# Reshaping a nanobody interface, change by change

The target was a bacterial DNA polymerase beta domain protein region.

Target sequence: MSVETRRLIAAITPILQRNRVVSAALFGSVARGEARPDSDLDLLVEFAPDVDLLDAAGLKLELEERLGRPVDLVSRRSLKPRLAPNILADCVPIL

Starting nanobody, numbered sequentially rather than by an antibody scheme: QVQLQESGGGLVQAGGSLRLSCTASGRTFSIAIMGWFRQAPGKEREFVATVLVSDGRTDYADSVKGRFTISRDNAKNTVYLQMNSLKPEDTAVYYCAAFVSGEKGYTLFNVYWGQGTQVTVSS

Predicted starting complex, target first:
């Protein structure tokens, strides 16, 4: 895992925790080590049960402000079985 | 698939008020959140306010709490930003945003942006 990815994980972990994320992983090009610094950050997340869409939008906005790059959130609960293998194969755990 | 049109910007003296509006068109049934963002010259775009379409809950940036109020017309897919007690640091282009859920792909939201409306607050 690259120094840039370790620094990225360290920066976002407290943000995830403050926003009631119970588990998280990087996936996609950043997780594969194929991303440029401005590539979208893909996160697979599981929220606490009381988190709603406004809370999730707030997390997206806070992460984007901190990182200066787009962040795509994918809900673990909403991930369909046929899509899961490709996403899960890439995952780098954060929480 | 969603288009946003802002209006209501302009020049105002410090301490004054403006009301912005933003109307969504297109596939509006999937809009989950509408909101306002702003960008001052040389700075990154920053969050101002959001409203959840389903129940009207709101969130605000600390810098505008107590001065700005976001609201939505339930019938018209229109969101408003009432801006009171304006300060020179509120000068920016204000962008409307729509967070659309349930679209293709894996993400919780796709975000659509308006073209922006200039707000200038003179001292």
């Amino acid at each position: 895992m690259s120094v840039e990815t370790r620094r990225l994980i360290a920066a976002i972990t407290p943000i995830l925790q403050r926003n009631r994320v119970v588990s998280a992983a990087l996936f996609g090009s950043v997780a594969r080590g194929e991303a440029r610094p401005d590539s979208d950050l893909d996160l697979l997340v599981e929220f606490a049960p009381d988190v709603d869409l406004l809370d999730a939008a707030g997390l997206k906005l806070e992460l984007e402000e901190r990182l200066g790059r787009p962040v795509d959130l994918v809900s673990r609960r909403s991930l369909k079985p046929r899509l899961a293998p490709n996403i899960l194969a890439d995952c780098v755990p954060i929480l | 698939q969603v288009q946003l049109q802002e209006s209501g910007g302009g020049l105002v003296q410090a301490g004054g008020s403006l009301r912005l509006s933003c109307t969504a068109s297109g596939r509006t049934f999937s809009i989950a959140i509408m909101g306002w963002f702003r960008q001052a010259p040389g700075k990154e775009r920053e969050f101002v306010a959001t409203v959840l379409v389903s129940d009207g809950r709101t969130d605000y940036a600390d810098s505008v709490k107590g001065r700005f109020t976001i609201s939505r017309d339930n019938a018209k897919n229109t969101v408003y930003l009432q801006m009171n007690s304006l300060k020179p640091e509120d000068t920016a282009v204000y962008y409307c945003a729509a967070f659309v859920s349930g679209e293709k792909g894996y993400t919780l939201f796709n975000v659509y942006w308006g073209q922006g409306t200039q707000v200038t607050v003179s001292s």

All structures and binding effects here are computed and would need experiments to confirm them.

## Trial 1: R57L/F99Y

The binder's Arg57, in CDR2, formed a salt bridge with target Asp52 and touched Leu54, while its CDR3 Phe99 lay against target Ala57 and Leu61. Computed binding went down sharply, and no reliable pose emerged. Losing the charge pair or burying a hydroxyl could each have been responsible.

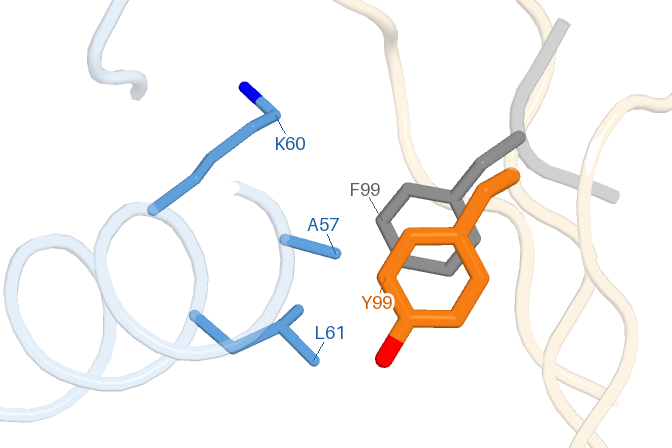
F99Y, with the old side chain gray, the new one orange, and target Ala57, Lys60 and Leu61 blue. Only one of the repeated predictions is pictured each time, with dashes for its possible hydrogen bonds; the discussion ignores those that don't recur across predictions.

## Trial 2: T107I/L108F

In CDR3, Thr107 touched target Asp72, while Leu108 met target Leu73 and Ser75 and shared a backbone hydrogen bond with Leu73. The pair was predicted to be helpful, and this design became the parent.

The pose shifted. Ile107 took over the backbone bond and reached target Phe47 and Ala56, while Phe108 settled against the target helix at Leu53, Ala56, Ala57 and Lys60. Together they probably buried more nonpolar surface.

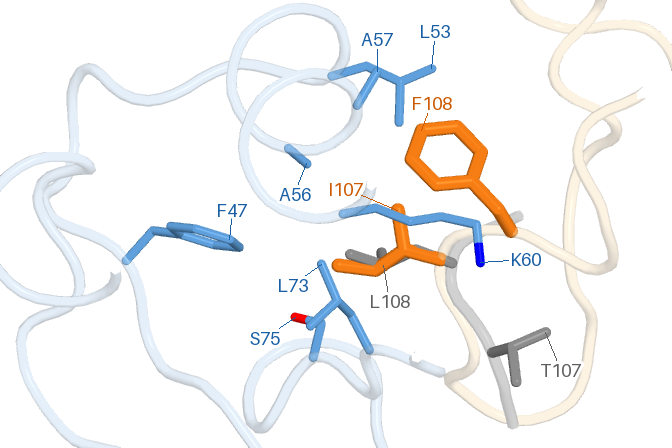
T107I/L108F among target Phe47, Leu53, Ala56, Lys60 and Leu73.

## Trial 3: F108L

Binder Phe108, lying along the target helix, reverted to leucine. The variant underperformed in silico. Leu108 regained its bond to target Leu73, but the pose shifted and binder Gly105 lost a backbone bond to target Ser75. In this parent, the ring apparently supported the better loop arrangement.

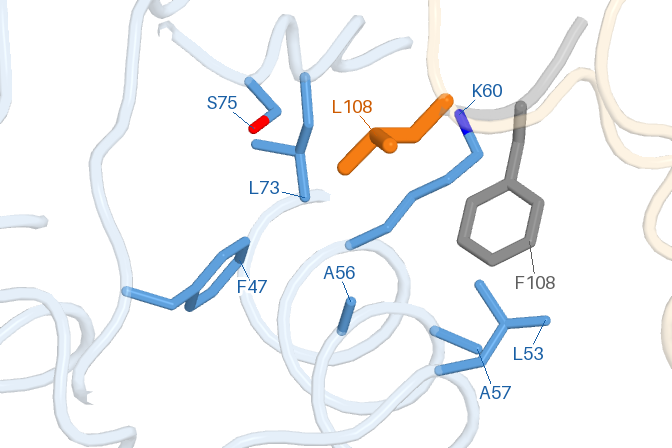
F108L near target Leu53, Leu73 and Ser75.

## Trial 4: S101N/F108L

Ser101, in CDR3, had no lasting target contact, whereas Phe108 covered the target helix. The combination was predicted to be very harmful and gave no dependable pose. The drop exceeded that for F108L alone, suggesting that Asn101 added a cost.

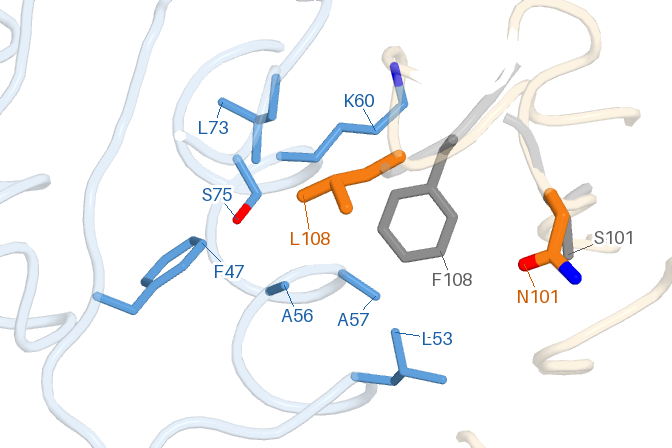
S101N/F108L with target Leu53, Lys60 and Leu73.

## Trial 5: S101N

Binder Ser101, which did not steadily touch the target, changed alone. Computed binding fell steeply. Asn101 made no stable contact either, so the contacts do not explain the loss. The small serine may help shape CDR3.

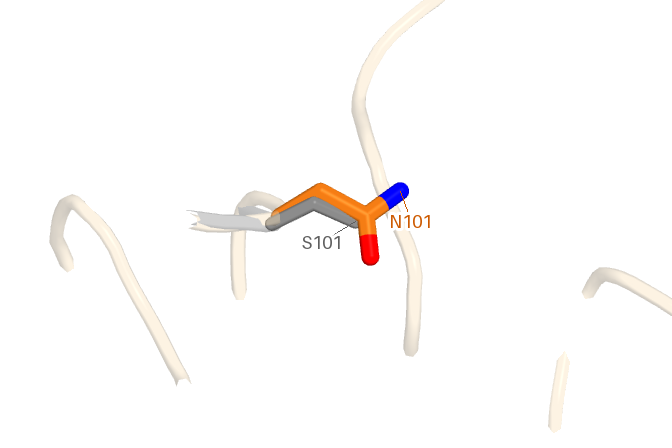
S101N, with no target residue close enough to draw.

## Trial 6: I33F/F108Y

Ile33, in CDR1, touched target Leu53 and Leu54, on the same helix that binder Phe108 contacted. The variant was predicted to bind far worse and could not be placed with confidence. Either enlarged side chain might have crowded the helix.

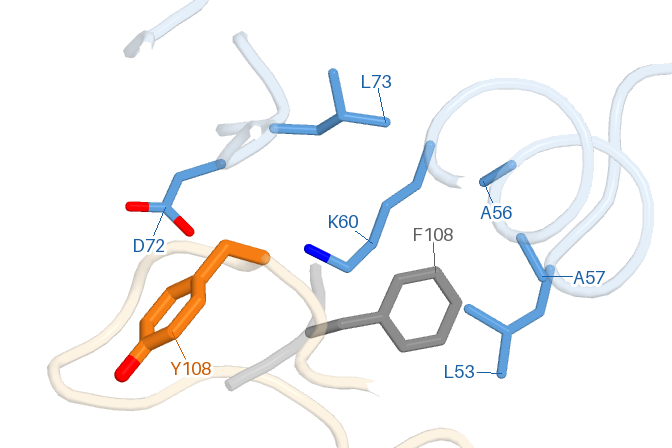
F108Y laid onto the parent's pose, near target Leu53, Lys60, Asp72 and Leu73.

## Trial 7: T50L/I107L

Thr50, in CDR2, grazed target Leu54, while Ile107 nestled among target Phe47, Ala56, Leu73 and Ser75. The pair underperformed badly in silico.

Leu50 pressed against target Leu54. Leu107 kept its backbone bond but traded target Phe47 and Ala56 for Leu53. Isoleucine's branching may have fitted better, though neither change was isolated.

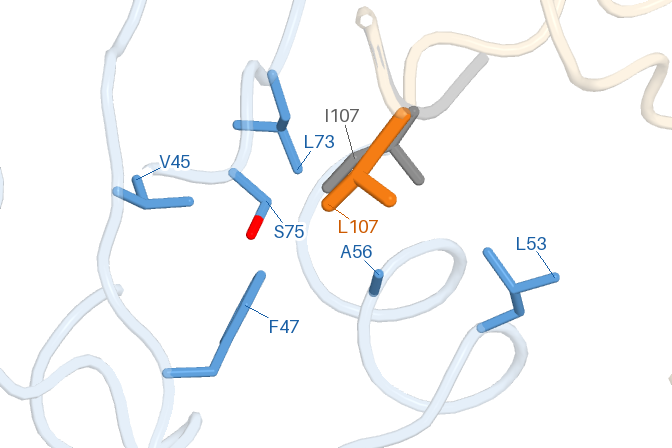
I107L among target Phe47, Leu53, Ala56 and Leu73.

## Trial 8: L52V/K104T

Leu52 in CDR2 touched target Leu53, and Lys104 in CDR3 leaned on target Leu83. The changes were predicted to be strongly harmful, leaving no trustworthy pose. The shorter, beta-branched replacements may have lacked the reach or strained their loops.

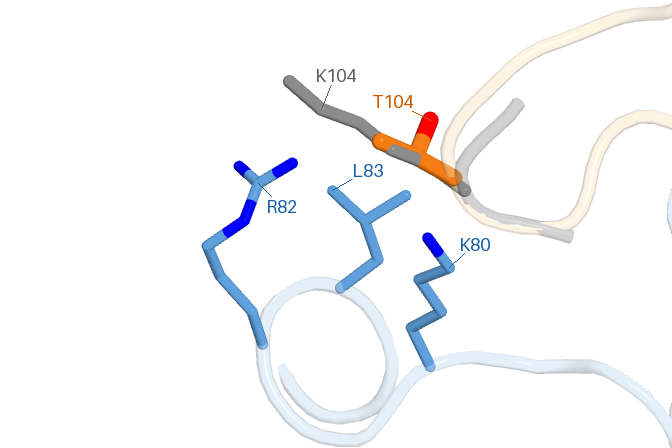
K104T beside target Lys80, Arg82 and Leu83.

## Trial 9: R57K/F108L

Binder Arg57 paired with target Asp52, and Phe108 rested on the target helix. Computed binding went far down.

Lys57 kept the salt bridge and Leu108 bonded to target Leu73, but Ile107 left target Phe47 and Gly105 lost its bond to target Ser75. Since F108L alone cost less, lysine seemed an imperfect substitute for arginine's broader charged group.

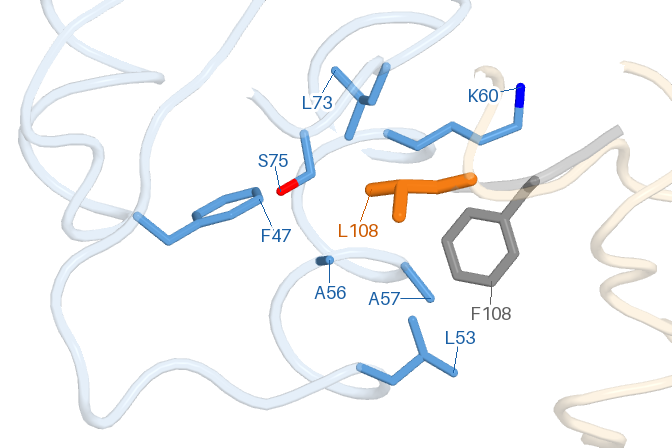
F108L near target Phe47, Leu73 and Ser75.

## Trial 10: G105S/Y106R

In CDR3, Gly105 bonded to the backbone of target Ser75, and Tyr106 touched target Asp72 and Val74. This design was predicted to bind worse.

Ser105 added hydrogen bonds to the target backbone at Ser78, Leu79 and Lys80. Arg106 formed a salt bridge with target Asp72 but gave up Val74. The polar gains perhaps failed to repay the cost of shedding water and losing aromatic packing.

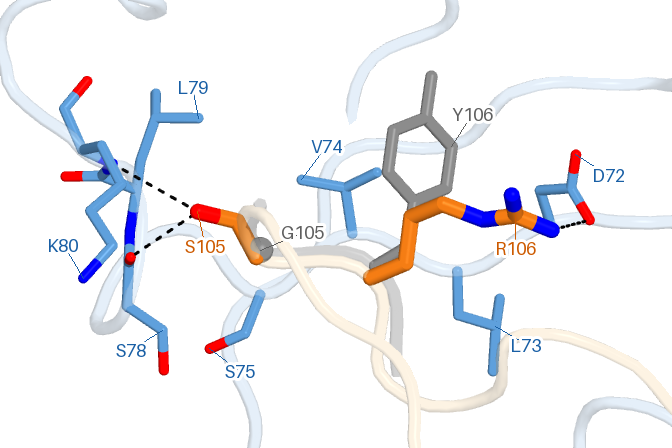
G105S/Y106R with target Asp72, Val74, Ser75 and Ser78.

## Trial 11: I33V/T50L

Binder Ile33 contacted target Leu53 and Leu54, while binder Thr50 only brushed the latter. The variant outperformed the parent in silico and replaced it.

Val33 kept both leucines and added target Ala57, Leu50 packed against target Leu54, and binder Arg57 gained a salt bridge to target Asp55. Trimming one side chain while enlarging the other plausibly gave a snugger hydrophobic fit.

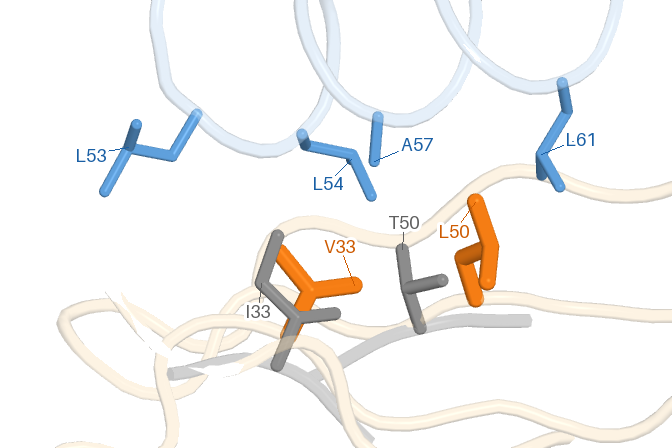
I33V/T50L facing target Leu53, Leu54, Ala57 and Leu61.

## Trial 12: F108L

Binder Phe108, still against the target helix, became leucine, now alongside Val33 and Leu50. Computed binding went up, and the change was carried forward.

Leu108 touched target Leu53 and bonded to the backbone of Leu73. Binder Ala32 also reached target Leu53, and Tyr106 gained target Leu83 and Ile87. The same change had hurt in trial 3, so the new residues at 33 and 50 apparently altered which CDR3 arrangement fitted best.

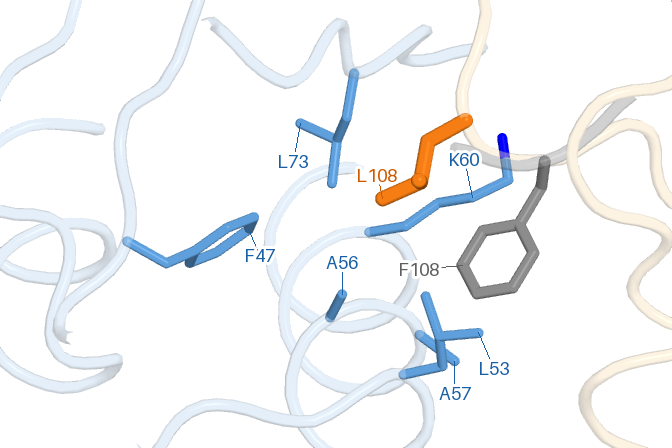
F108L among target Phe47, Leu53, Ala56 and Leu73.

## Trial 13: L52K/L108Y

Binder Leu52 covered target Asp52, Leu53 and Leu54, while Leu108 contacted target Leu53 and Leu73. The pair was predicted to be highly harmful.

Lys52 made a salt bridge with target Asp52 but lost Leu53. Tyr108 touched only target Val74, without the backbone bond. The charge pair probably could not offset those losses.

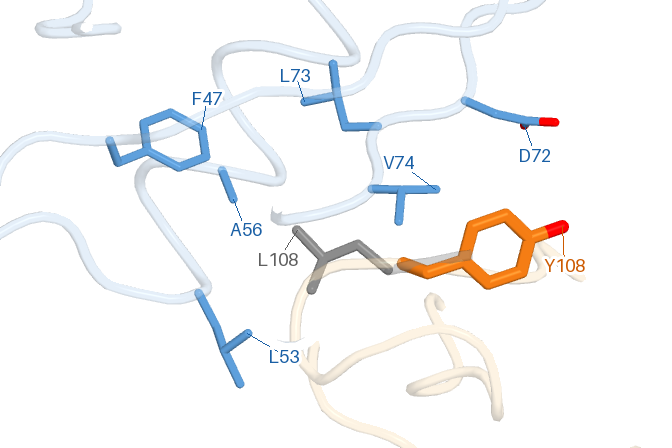
L108Y near target Leu53, Leu73 and Val74.

## Trial 14: F99L/L108I

Binder Phe99 lay on target Ala57, Lys60 and Leu61, and Leu108 held the backbone bond to target Leu73. The variant greatly underperformed in silico, with no credible pose. Removing the ring, or adding a branch beside the bonded backbone, might explain it.

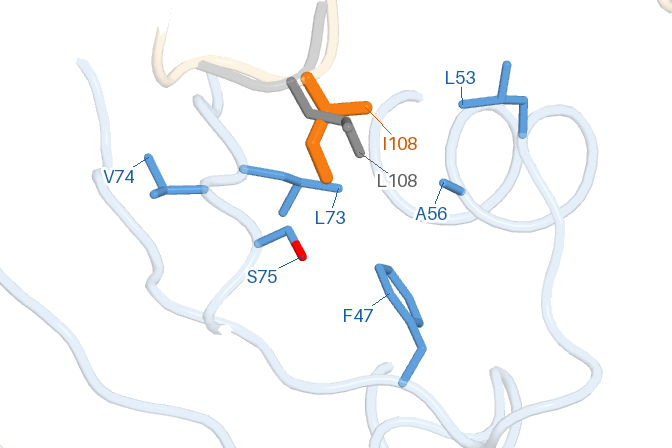
L108I with target Phe47, Leu53 and Leu73.

## Trial 15: L50T/V111L

Binder Leu50 sat against target Leu54, while Val111 in CDR3 skimmed target Lys60. Computed binding went down. Leu111 made fuller contact with target Lys60, but Thr50 scarcely reached target Leu54. Covering that leucine may matter more than packing beside a flexible lysine.

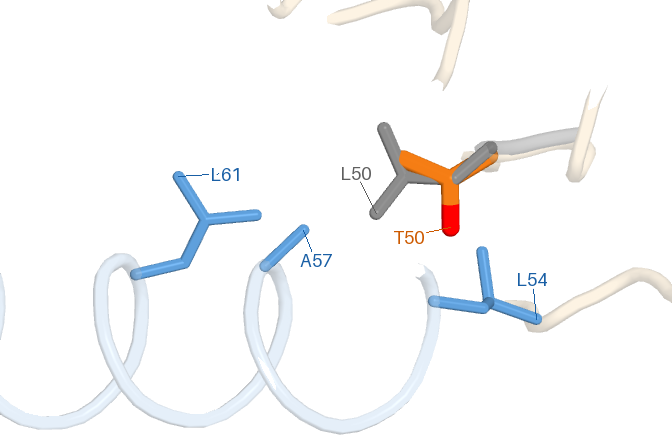
L50T facing target Leu54, Ala57 and Leu61.

## Trial 16: Y106R/F109V

In CDR3, Tyr106 contacted target Val74, Leu83 and Ile87, and Phe109 spanned target Leu53, Ala56, Ala57 and Lys60. The design was predicted to bind much worse, and its pose was uncertain. Removing both rings likely left these largely nonpolar patches poorly covered.

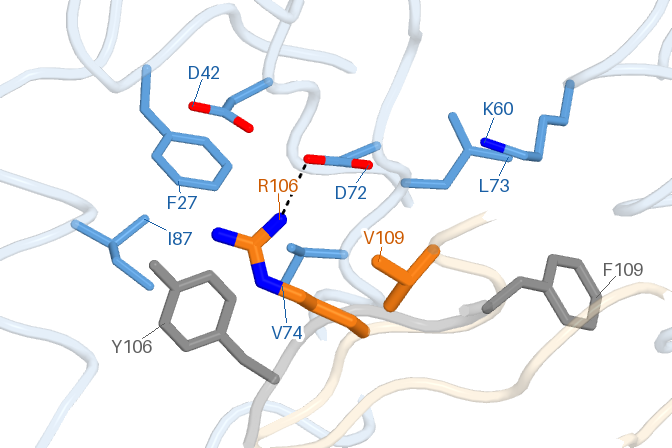
Y106R/F109V with target Lys60, Asp72, Val74 and Ile87.

## Trial 17: F99W

Binder Phe99, touching target Ala57, Lys60 and Leu61, became tryptophan. Computed binding dropped sharply. Trp99 kept target Ala57 and Lys60 but lost Leu61, and binder Leu52 lost target Asp52. The larger ring apparently could not sit as phenylalanine did.

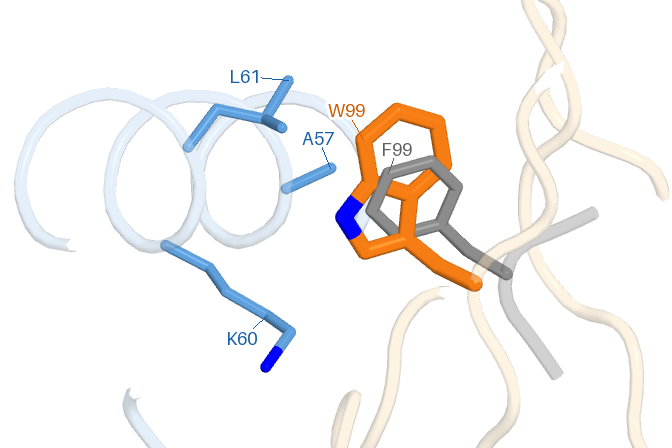
F99W beside target Ala57, Lys60 and Leu61.

## The resulting design

The best design came from trial 12. It carried I33V/T50L/T107I, with position 108 back at its original leucine. It had a confidently modelled interface and was predicted to bind far better than the start.

Final sequence: QVQLQESGGGLVQAGGSLRLSCTASGRTFSIAVMGWFRQAPGKEREFVALVLVSDGRTDYADSVKGRFTISRDNAKNTVYLQMNSLKPEDTAVYYCAAFVSGEKGYILFNVYWGQGTQVTVSS

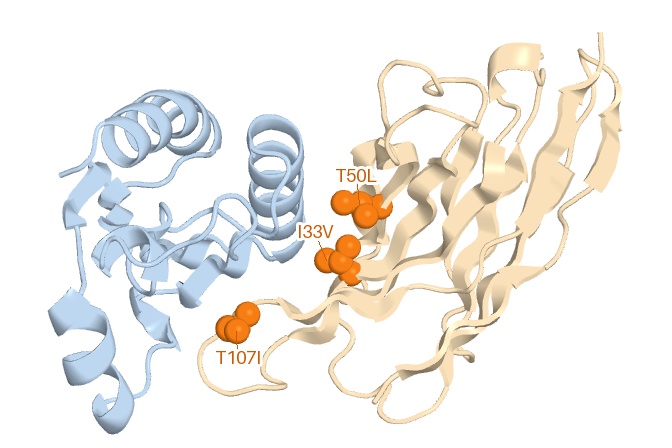
The final complex, with the target pale blue, the binder pale orange and the changed side chains as orange spheres.

## What this target wants

The predictions favored closely fitted hydrophobic cover along the target helix from Leu53 to Leu61. Binder Val33, Leu50 and Leu52 supplied aliphatic packing around target Leu54. The rings of binder Phe99 and Phe109 lay over target Ala57 and Lys60, and framework Phe37 and Phe47 met target Leu61.

Along the target strand, the favored design had Ile107 beside target Asp72, Leu108 bonded to the backbone of target Leu73, and the ring of Tyr106 bridging target Val74, Leu83 and Ile87. Binder Arg57 provided positive charge for target Asp52 and Asp55.

The predictions argued directly against tryptophan at binder position 99 and asparagine at 101. Arginine at 106, tyrosine or isoleucine at 108, and replacements for Arg57 also looked unfavorable, though only in paired changes. Extra polar contacts did not rescue variants that lost packing, and the preference for leucine or phenylalanine at 108 depended on the rest of the interface.